Designing an antibody Fv against the antitoxin HicB

How can an antibody grip a surface that mixes nonpolar patches on helices with polar side chains and a proline-rich loop? It must cover the greasy parts without stranding charges or hydrogen-bonding groups away from water. That is the problem posed by this site on antitoxin HicB from an unclassified Planctomycetota, whose sequence here may be a single domain. No experiment stands behind the structures or binding outcomes below; all are computed predictions.

Target: MRIDVPEDIVVRAQANAAELRIALAVQLYADNRIDHTDACRLAGLNSTEMNRELVTRALSIQQYPPPTARAQSA

Starting design: VH: EVQLVQSGAEVKKPGESLKISCKGSGYTSTDNWIGWVRQMPGKGLEWMGIIYLDDSDTRYSPSFQGQVTISADKSISTAYLQWSSLKASDTAMYYCARTLIIYSSWVMDIWGQGTMVTVSS VL: DIQMTQSPSTLSASVGDRVTITCRASQSIRDNLAWYQQRPGKAPKLLIYKALLLQSGVPSRFSGSGSGTEFTLTISSLQPDDFATYYCQHNYASSLPLTFGQGTKVEIK

Modelled complex:
Amino acid sequence: MRIDVPEDIVVRAQANAAELRIALAVQLYADNRIDHTDACRLAGLNSTEMNRELVTRALSIQQYPPPTARAQSA
Amino acid sequence: EVQLVQSGAEVKKPGESLKISCKGSGYTSTDNWIGWVRQMPGKGLEWMGIIYLDDSDTRYSPSFQGQVTISADKSISTAYLQWSSLKASDTAMYYCARTLIIYSSWVMDIWGQGTMVTVSS
Amino acid sequence: DIQMTQSPSTLSASVGDRVTITCRASQSIRDNLAWYQQRPGKAPKLLIYKALLLQSGVPSRFSGSGSGTEFTLTISSLQPDDFATYYCQHNYASSLPLTFGQGTKVEIK
């Protein structure tokens, strides 16, 4: 699968393809949609490099709890 | 920076009520969950439940549902743990901990100093 | 509920030794596992989250490994300050209650 990213957005973000792949891998990992092995493959990083990225981003990536207690208890 | 300070040790009799507190400082957002953990003398850690300070969304371990009440007062950044009628088996150290959701995991990254509760006849 | 079982319950080791503590989950928790250290008379302290990630300020001699149902905490070279009890915890956000292992006491000879 290929993803076309508008060039004007890439320029404003000051990002290259490698950085975009890392951001995608981190978000999918954060959402528990891929495991650590898949995150490394997607980001193009070895385990040590991936862990450094995850630690660096841990507090800055926003996380919300799952559906409310009301929804879970119903 | 972020610190959790718990209320002092308590010596109580069975049947008495009790409310202990966990006050936070250094909070910079409303996105603060406070968890409670029991440690009976000589035993391991037991997760009791968690509360969101901003709206009091509260979630209990099944083992503690109906046994204790977890509450909060967001105006003073404080969470509470309370019993309506203490039992001798409630004798334990009680910890509060700031809890974040990091990569879909609840992570208890900052802990209070603990409150010792002793219940004896 | 997910049960967490640690082994050994107690171990004795010398300064400089490599120490390994194992944690087993009753069902797959993927990598949603944290490790905590509790020194005598002190509150627990977070060491590792997401099975592999070292908390800020924790010495690099601590490392975690594993996924699924089997996890390991390793101390590469035991130091005097590492005398403590260590707990693993299942902590996936959508799977309450959170559960701790029973603990592993590390005694320094």
């Amino acid at each position: 699968m290929r993803i076309d990213v508008p060039e004007d957005i890439v320029v404003r973000a000051q990002a290259n393809a490698a950085e975009l792949r890392i951001a995608l891998a981190v978000q999918l990992y954060a959402d528990n949609r891929i495991d650590h092995t898949d995150a490394c493959r997607l980001a193009g990083l070895n385990s040590t490099e991936m862990n450094r990225e995850l630690v660096t981003r841990a507090l800055s990536i926003q996380q919300y709890p799952p559906p409310t207690a009301r929804a879970q208890s119903a | 920076e972020v610190q959790l300070v718990q209320s002092g040790a308590e010596v109580k009799k069975p049947g008495e009520s009790l409310k202990i507190s966990c006050k936070g400082s250094g909070y910079t957002s409303t996105d603060n969950w406070i968890g409670w953990v029991r440690q009976m003398p000589g035993k391991g850690l037991e997760w009791m439940g968690i509360i969101y300070l901003d709206d009091s969304d509260t979630r209990y371990s099944p083992s503690f549902q109906g046994q204790v009440t977890i509450s909060a007062d967001k105006s003073i950044s404080t969470a509470y743990l309370q019993w309506s009628s203490l039992k001798a088996s409630d004798t334990a150290m009680y910890y509060c901990a700031r809890t974040l959701i990091i990569y879909s995991s609840w992570v208890m990254d900052i802990w209070g100093q603990g409150t010792m509760v002793t219940v004896s006849s | 509920d997910i049960q967490m079982t640690q082994s050994p319950s107690t171990l004795s080791a010398s300064v400089g030794d490599r120490v390994t503590i194992t944690c087993r989950a009753s069902q797959s928790i993927r990598d949603n596992l944290a490790w905590y250290q509790q020194r005598p008379g002190k509150a627990p302290k977070l060491l590792i989250y997401k099975a592999l990630l070292l908390q800020s300020g924790v010495p690099s001699r601590f490392s975690g490994s594993g996924s699924g149902t089997e996890f390991t905490l390793t101390i590469s070279s035991l130091q005097p300050d590492d005398f403590a009890t260590y707990y693993c915890q299942h902590n996936y956000a959508s799977s309450l209650p959170l559960t701790f292992g029973q603990g592993t006491k590390v005694e320094i000879k």

Heavy- and light-chain residues carry the prefixes H: and L:, and target residues carry none. Numbering is sequential along each chain rather than by an antibody convention. Each candidate is built on and compared with the running best, initially the starting design.

What impact does H: tyrosine 103 to glycine have on binding strength? Prediction: it decreases greatly. H:Tyr103, in CDR-H3, packs against Tyr29, Ala30, Leu54, Ala58 and Ile61 and hydrogen-bonds to the Leu54 backbone. With glycine, the model finds no reliable binding position. Removing the ring probably leaves this largely nonpolar patch uncovered, and glycine may also loosen the loop. The starting design stays.

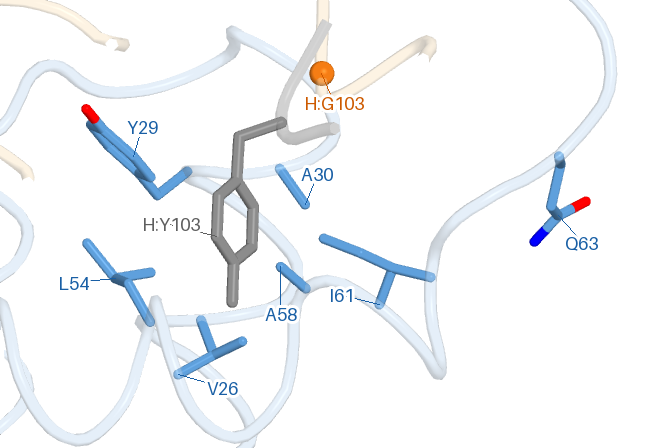
H: tyrosine 103 to glycine near Tyr29, Leu54 and Ala58, with the old side chain gray, the new one orange and target residues blue. Here and below, any dashes link polar atoms that lie close in one sampled model; the discussion ignores those that don't recur across predictions.

How would you characterise the outcome of H: tyrosine 103 to glutamine, L: arginine 30 to isoleucine, L: leucine 52 to aspartate and L: leucine 53 to aspartate? Prediction: severely impaired binding. Besides the ring, this candidate gives up the hydrogen bond from L:Arg30 in CDR-L1 to the Asn32 backbone. In CDR-L2, it puts charges where L:Leu52 meets His36 and L:Leu53 meets Asn51, Leu54 and Val55. No convincing complex emerges. Polar groups plausibly suit the nonpolar patch badly, but no single substitution can be blamed.

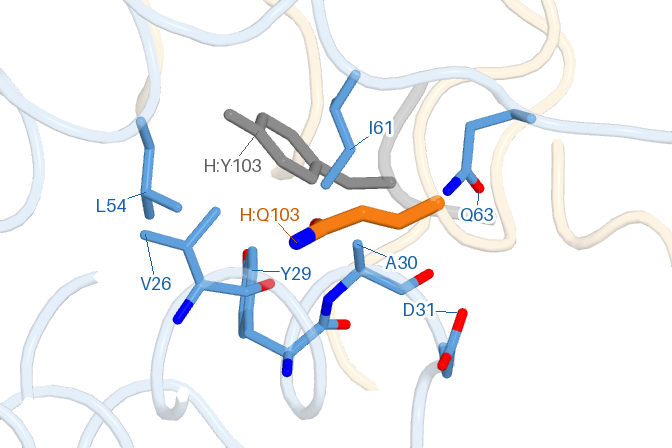
H: tyrosine 103 to glutamine, overlaid on the earlier pose near Tyr29, Ala30 and Leu54.

Should we expect H: aspartate 57 to phenylalanine to leave binding intact or change it? Prediction: change it, much for the worse. H:Asp57, in CDR-H2, has no steady target contact, yet the candidate cannot be placed with confidence. The contacts do not explain this, though a bulky ring might disturb the loop.

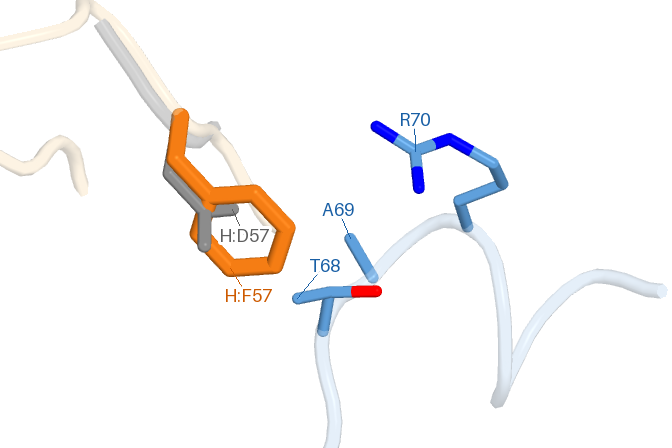
H: aspartate 57 to phenylalanine, overlaid on the earlier pose near Thr68, Ala69 and Arg70.

How does a candidate with H: tryptophan 33 to methionine and L: arginine 30 to methionine fare against the running best? Prediction: it fares far worse. H:Trp33, in CDR-H1, rests against Pro65, while L:Arg30 engages Asn32. Methionine offers neither a flat face for proline nor a side-chain hydrogen-bond donor, so either loss could account for the uncertain docking that follows.

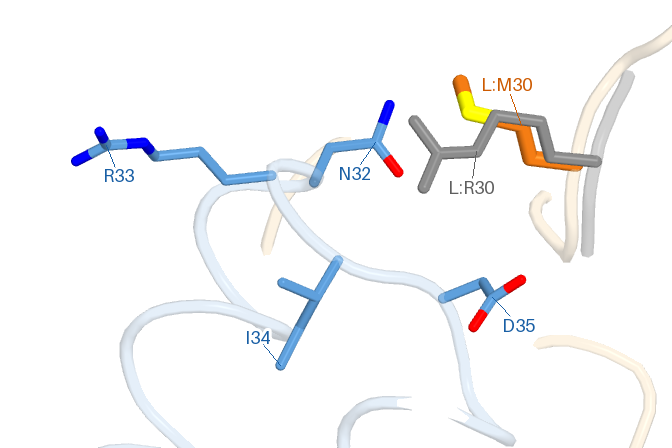
L: arginine 30 to methionine, overlaid on the earlier pose near Asn32, Arg33 and Asp35.

What is the impact of H: isoleucine 101 to glutamate with L: lysine 50 to glutamate? Prediction: binding strength decreases sharply. H:Ile101, in CDR-H3, lies against Gln63 and Pro65, and L:Lys50, in CDR-L2, against Tyr29. The candidate has no dependable binding position. Both sites may resist a carboxylate, which is costly to strip of water, but their effects cannot be separated.

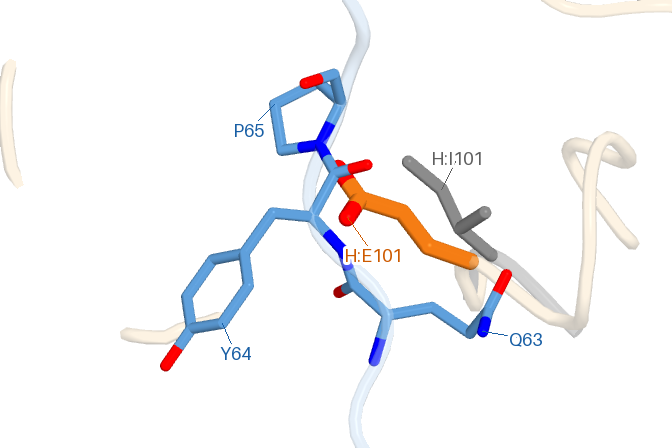
H: isoleucine 101 to glutamate, overlaid on the earlier pose near Gln63, Tyr64 and Pro65.

How would you characterise the outcome of H: arginine 59 to glutamate? Prediction: improved binding. H:Arg59, in CDR-H2, only brushes the loop from Pro65 to Thr68. Glutamate lies against Arg70 and forms a salt bridge with it, while H:Asp31 gains contact with Tyr64. Replacing a positive charge near a target arginine with a negative one probably explains the gain. This candidate becomes the running best.

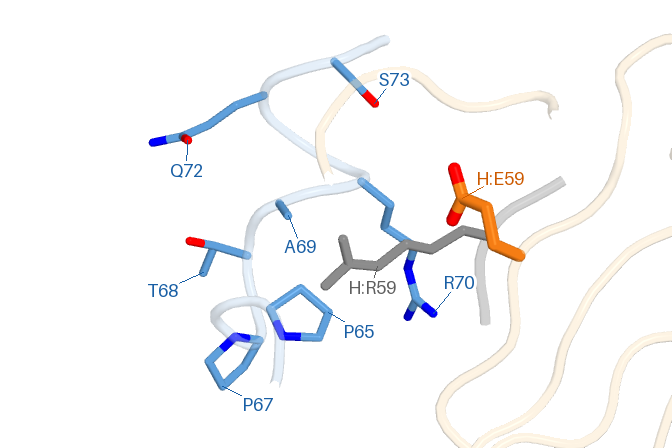
H: arginine 59 to glutamate near Pro65, Thr68 and Arg70.

Should we expect H: isoleucine 101 to proline with L: tyrosine 49 to asparagine to change binding? Prediction: yes, greatly for the worse. H:Ile101 now makes a backbone-to-backbone hydrogen bond with Gln63 in addition to its packing, and the framework residue L:Tyr49 covers Ala58. No credible complex remains. Proline lacks a backbone NH and may reshape CDR-H3, while asparagine offers Ala58 little nonpolar surface.

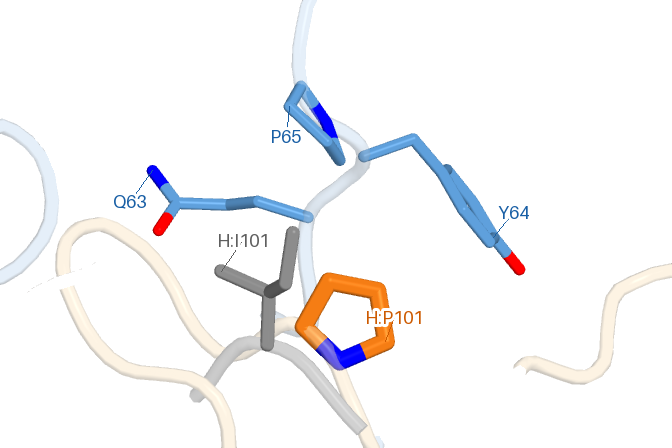
H: isoleucine 101 to proline, overlaid on the earlier pose near Gln63, Tyr64 and Pro65.

How does a candidate fare with H: tyrosine 52 to arginine, H: tyrosine 103 to phenylalanine, L: leucine 52 to arginine and L: leucine 54 to asparagine? Prediction: about equally. H:Phe103 still covers Tyr29, Ala30, Leu54 and Ala58. It loses the Ile61 contact and the hydrogen bond to Leu54, but its backbone bonds to Gln63, as that of H:Ile101 ceases to. L:Arg52 keeps His36 and adds Asn51, and H:Ile102 reaches Leu59. Position H:52 still has no steady contact, and L:54 still only grazes Val55. The ring at H:103 seems to matter more than its hydroxyl, although compensation is possible. These substitutions are not carried forward.

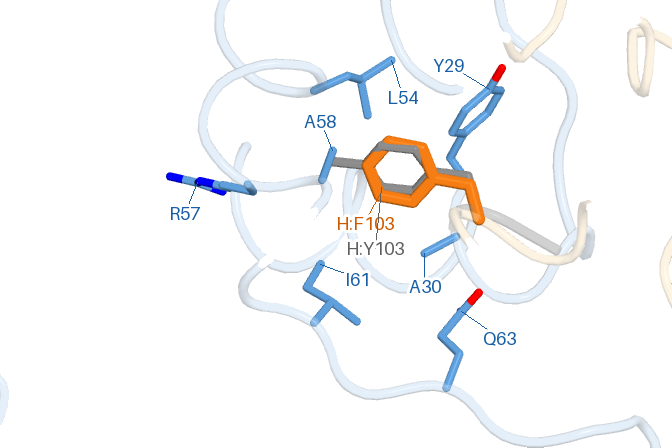
H: tyrosine 103 to phenylalanine near Tyr29, Leu54, Ala58 and Gln63.

What impact do H: tryptophan 33 to leucine and L: arginine 30 to leucine have? Prediction: binding strength decreases greatly. The ring on Pro65 and the hydrogen bond to the Asn32 backbone are again removed together, and the model settles on no clear arrangement. As with methionine, nonpolar bulk alone seems inadequate at one or both positions.

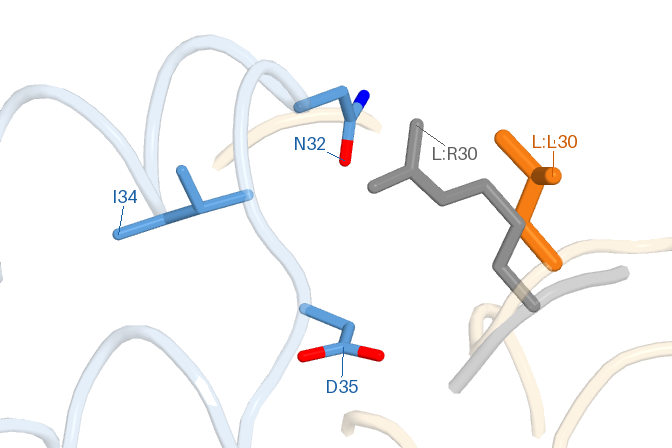
L: arginine 30 to leucine near Asn32, Ile34 and Asp35.

How would you characterise H: tyrosine 103 to glutamate with L: tyrosine 49 to methionine? Prediction: severely impaired binding. Both original rings touch Ala58, and without them the docking is unreliable. A charge facing Ala30, Leu54 and Ala58 is probably costly, though the methionine may contribute.

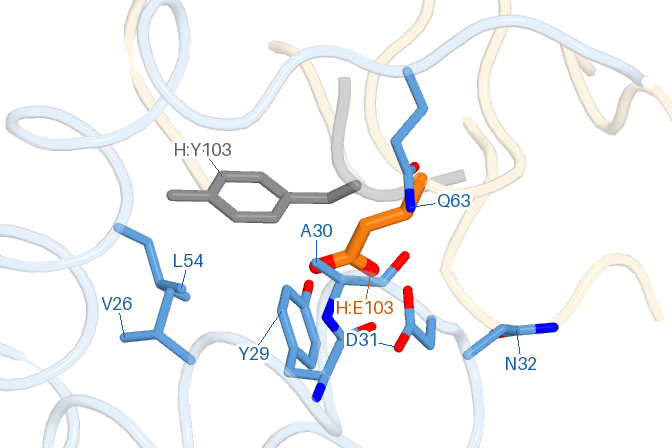
H: tyrosine 103 to glutamate, overlaid on the earlier pose near Tyr29, Ala30 and Leu54.

Should we expect L: aspartate 31 to isoleucine to leave binding intact? Prediction: no, it changes much for the worse. L:Asp31, in CDR-L1, touches and hydrogen-bonds to Tyr29. With isoleucine, no trustworthy complex forms in the model. The branched side chain may crowd this spot while offering Tyr29 no polar partner.

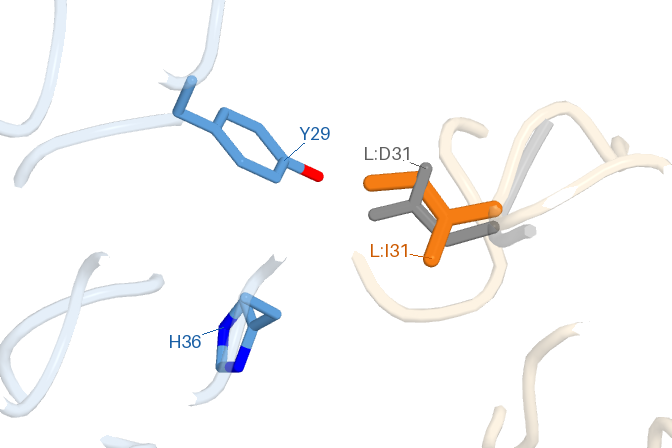
L: aspartate 31 to isoleucine, overlaid on the earlier pose near Tyr29 and His36.

How does a candidate with H: glutamate 59 to arginine and H: tryptophan 106 to leucine fare? Prediction: far worse. The reversal removes the salt bridge to Arg70, and the binder's placement becomes uncertain. Since the starting design docks with H:Arg59, the leucine probably contributes too. H:Trp106 has no steady contact in the running best, but it meets Pro65 in the starting design and may support CDR-H3.

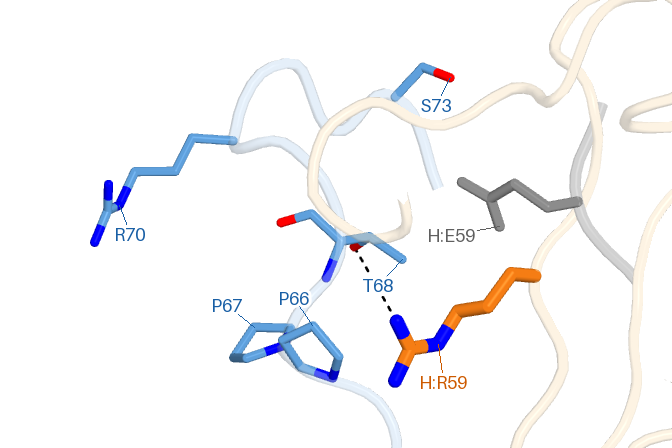
H: glutamate 59 to arginine near Pro66, Thr68 and Arg70.

What is the combined impact of H: glutamate 59 to serine, L: aspartate 31 to glycine, L: lysine 50 to arginine and L: tyrosine 92 to asparagine? Prediction: binding strength increases. The binder shifts on the target. L:Arg50 keeps lysine's packing on Tyr29 and adds hydrogen bonds to Tyr29 and Asn32, and the binder's L:Asn32 also bonds to the target's Asn32. Meanwhile, L:Gly31 has no steady contact, L:Asn92 in CDR-L3 only brushes the Asn32 that tyrosine bonded to, and H:Ser59 trades the salt bridge for a glancing contact with Gln72. The H:Asp31 contact with Tyr64 and the H:Ile101 backbone bond to Gln63 also disappear. Arginine's multiple donors may take over from the lost polar partners, with glycine making room, but no substitution is isolated. All four enter the running best.

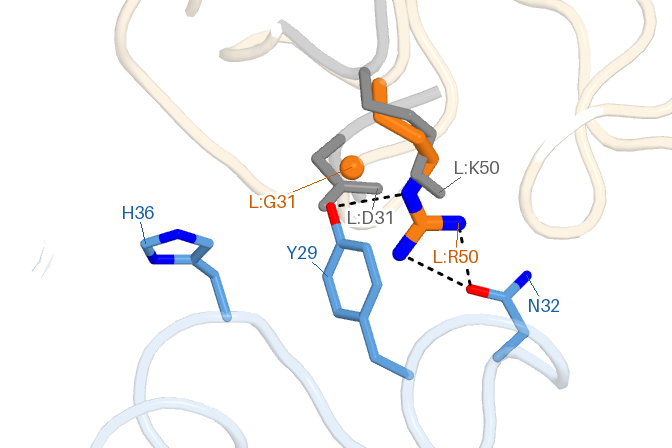
L: lysine 50 to arginine and L: aspartate 31 to glycine near Tyr29, Asn32 and His36.

How would you characterise L: tyrosine 49 to arginine, L: leucine 52 to threonine, L: leucine 53 to phenylalanine and L: leucine 96 to proline together? Prediction: severely impaired binding. The first three original residues cover Ala58, His36 and the Asn51, Leu54 and Val55 patch, respectively, while L:Leu96 in CDR-L3 has no steady contact. The candidate finds no secure position. New charge and altered shapes may spoil the fit against the helices, or proline may distort its loop.

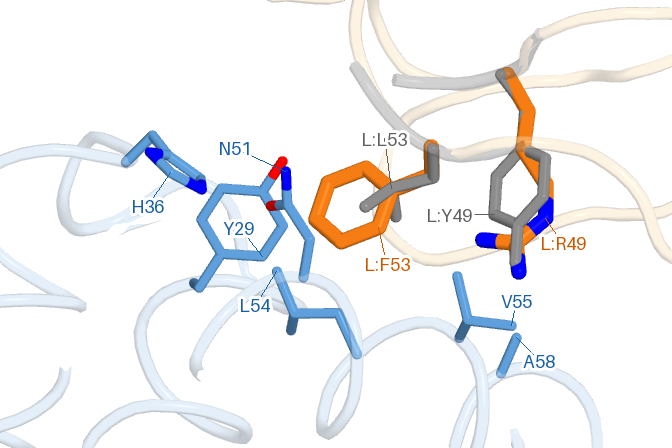
L: leucine 53 to phenylalanine and L: tyrosine 49 to arginine, overlaid on the earlier pose near Leu54, Val55 and Ala58.

Should we expect H: tyrosine 103 to lysine with L: serine 94 to glycine to change binding? Prediction: yes, greatly for the worse. H:Tyr103 covers its patch and now hydrogen-bonds to the backbones of both Leu54 and Ala58, whereas L:Ser94 in CDR-L3 only skims Pro66. No well-defined complex results. Losing the ring is the likelier cause, since lysine is narrow, flexible and charged.

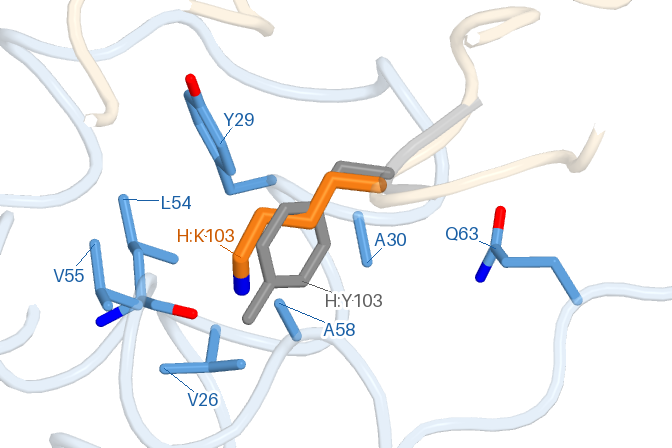
H: tyrosine 103 to lysine, overlaid on the earlier pose near Tyr29, Leu54 and Ala58.

How does L: tyrosine 49 to leucine fare against the running best? Prediction: it fares worse. Tyrosine lies against Ala58, but leucine makes no steady target contact. H:Ile101 regains its backbone bond to Gln63, apparently without making up the loss. Leucine is nonpolar but probably lacks the ring's reach, and the tyrosine stays.

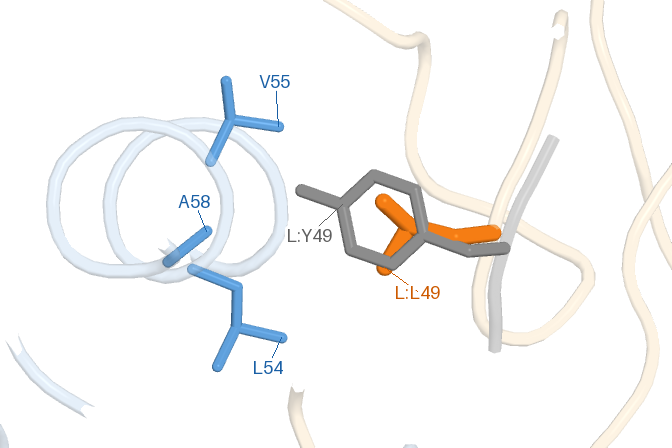
L: tyrosine 49 to leucine near Leu54, Val55 and Ala58.

What is the impact of H: serine 59 to aspartate with H: isoleucine 101 to leucine? Prediction: binding strength increases. H:Leu101 keeps isoleucine's contacts with Gln63 and Pro65 and adds Tyr64. H:Asp59 lightly touches Thr68 and Arg70 instead of Gln72, without a salt bridge. Leucine's different branching may fit the loop better, and the negative charge may complement Arg70, but their shares are unknown. Both substitutions are kept.

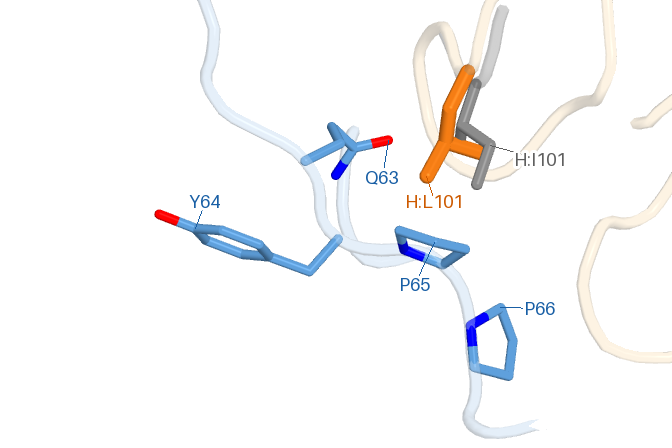
H: isoleucine 101 to leucine near Gln63, Tyr64 and Pro65.

This last candidate is the best overall. It differs from the start at H:Asp59, H:Leu101, L:Gly31, L:Arg50 and L:Asn92 and is predicted to bind far better, with moderate confidence in the modelled interface.

Final design: VH: EVQLVQSGAEVKKPGESLKISCKGSGYTSTDNWIGWVRQMPGKGLEWMGIIYLDDSDTDYSPSFQGQVTISADKSISTAYLQWSSLKASDTAMYYCARTLLIYSSWVMDIWGQGTMVTVSS VL: DIQMTQSPSTLSASVGDRVTITCRASQSIRGNLAWYQQRPGKAPKLLIYRALLLQSGVPSRFSGSGSGTEFTLTISSLQPDDFATYYCQHNNASSLPLTFGQGTKVEIK

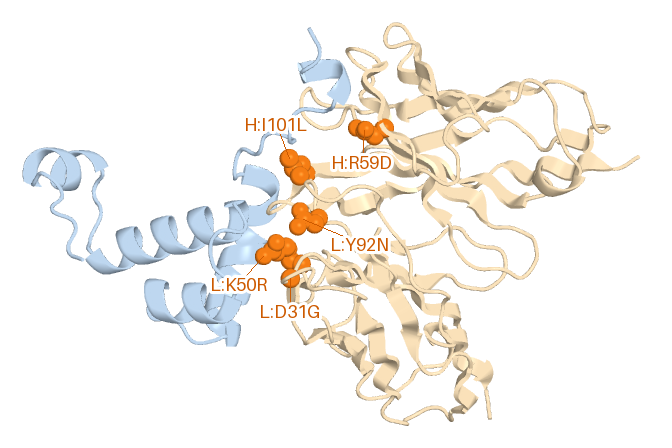
The final complex, with the target pale blue, the binder pale orange and side chains that differ from the start as orange spheres.

What does this target want from a binder? The predictions favor an aromatic ring at H:103 on the patch around Tyr29, Ala30, Leu54 and Ala58, flanked by L:Tyr49 on Ala58 and L:Leu53 on Leu54 and Val55. Neighboring H:Ile102 and H:Ser104 contact Ala58 and Ala30, respectively, though neither is varied. Around Pro65, the favored design has leucine at H:101 and tryptophans at H:33 and H:106. Tyr29 and Asn32 appear to want hydrogen-bonding partners, supplied by L:Arg50 with glycine at L:31. Near Arg70, an acidic or small polar residue at H:59 is favored, and H:Asp57, which ends up hydrogen-bonded to Thr68, is worth keeping.

The clearest substitutions to avoid, each predicted to hurt on its own, are glycine at H:103, phenylalanine at H:57, isoleucine at L:31, leucine at L:49 and arginine in place of glutamate at H:59. With less certainty, because they come only in combinations, the predictions also disfavor charged or nonaromatic polar residues at H:103, glutamate or proline at H:101, and replacing H:Trp33 and L:Arg30 together with aliphatic side chains.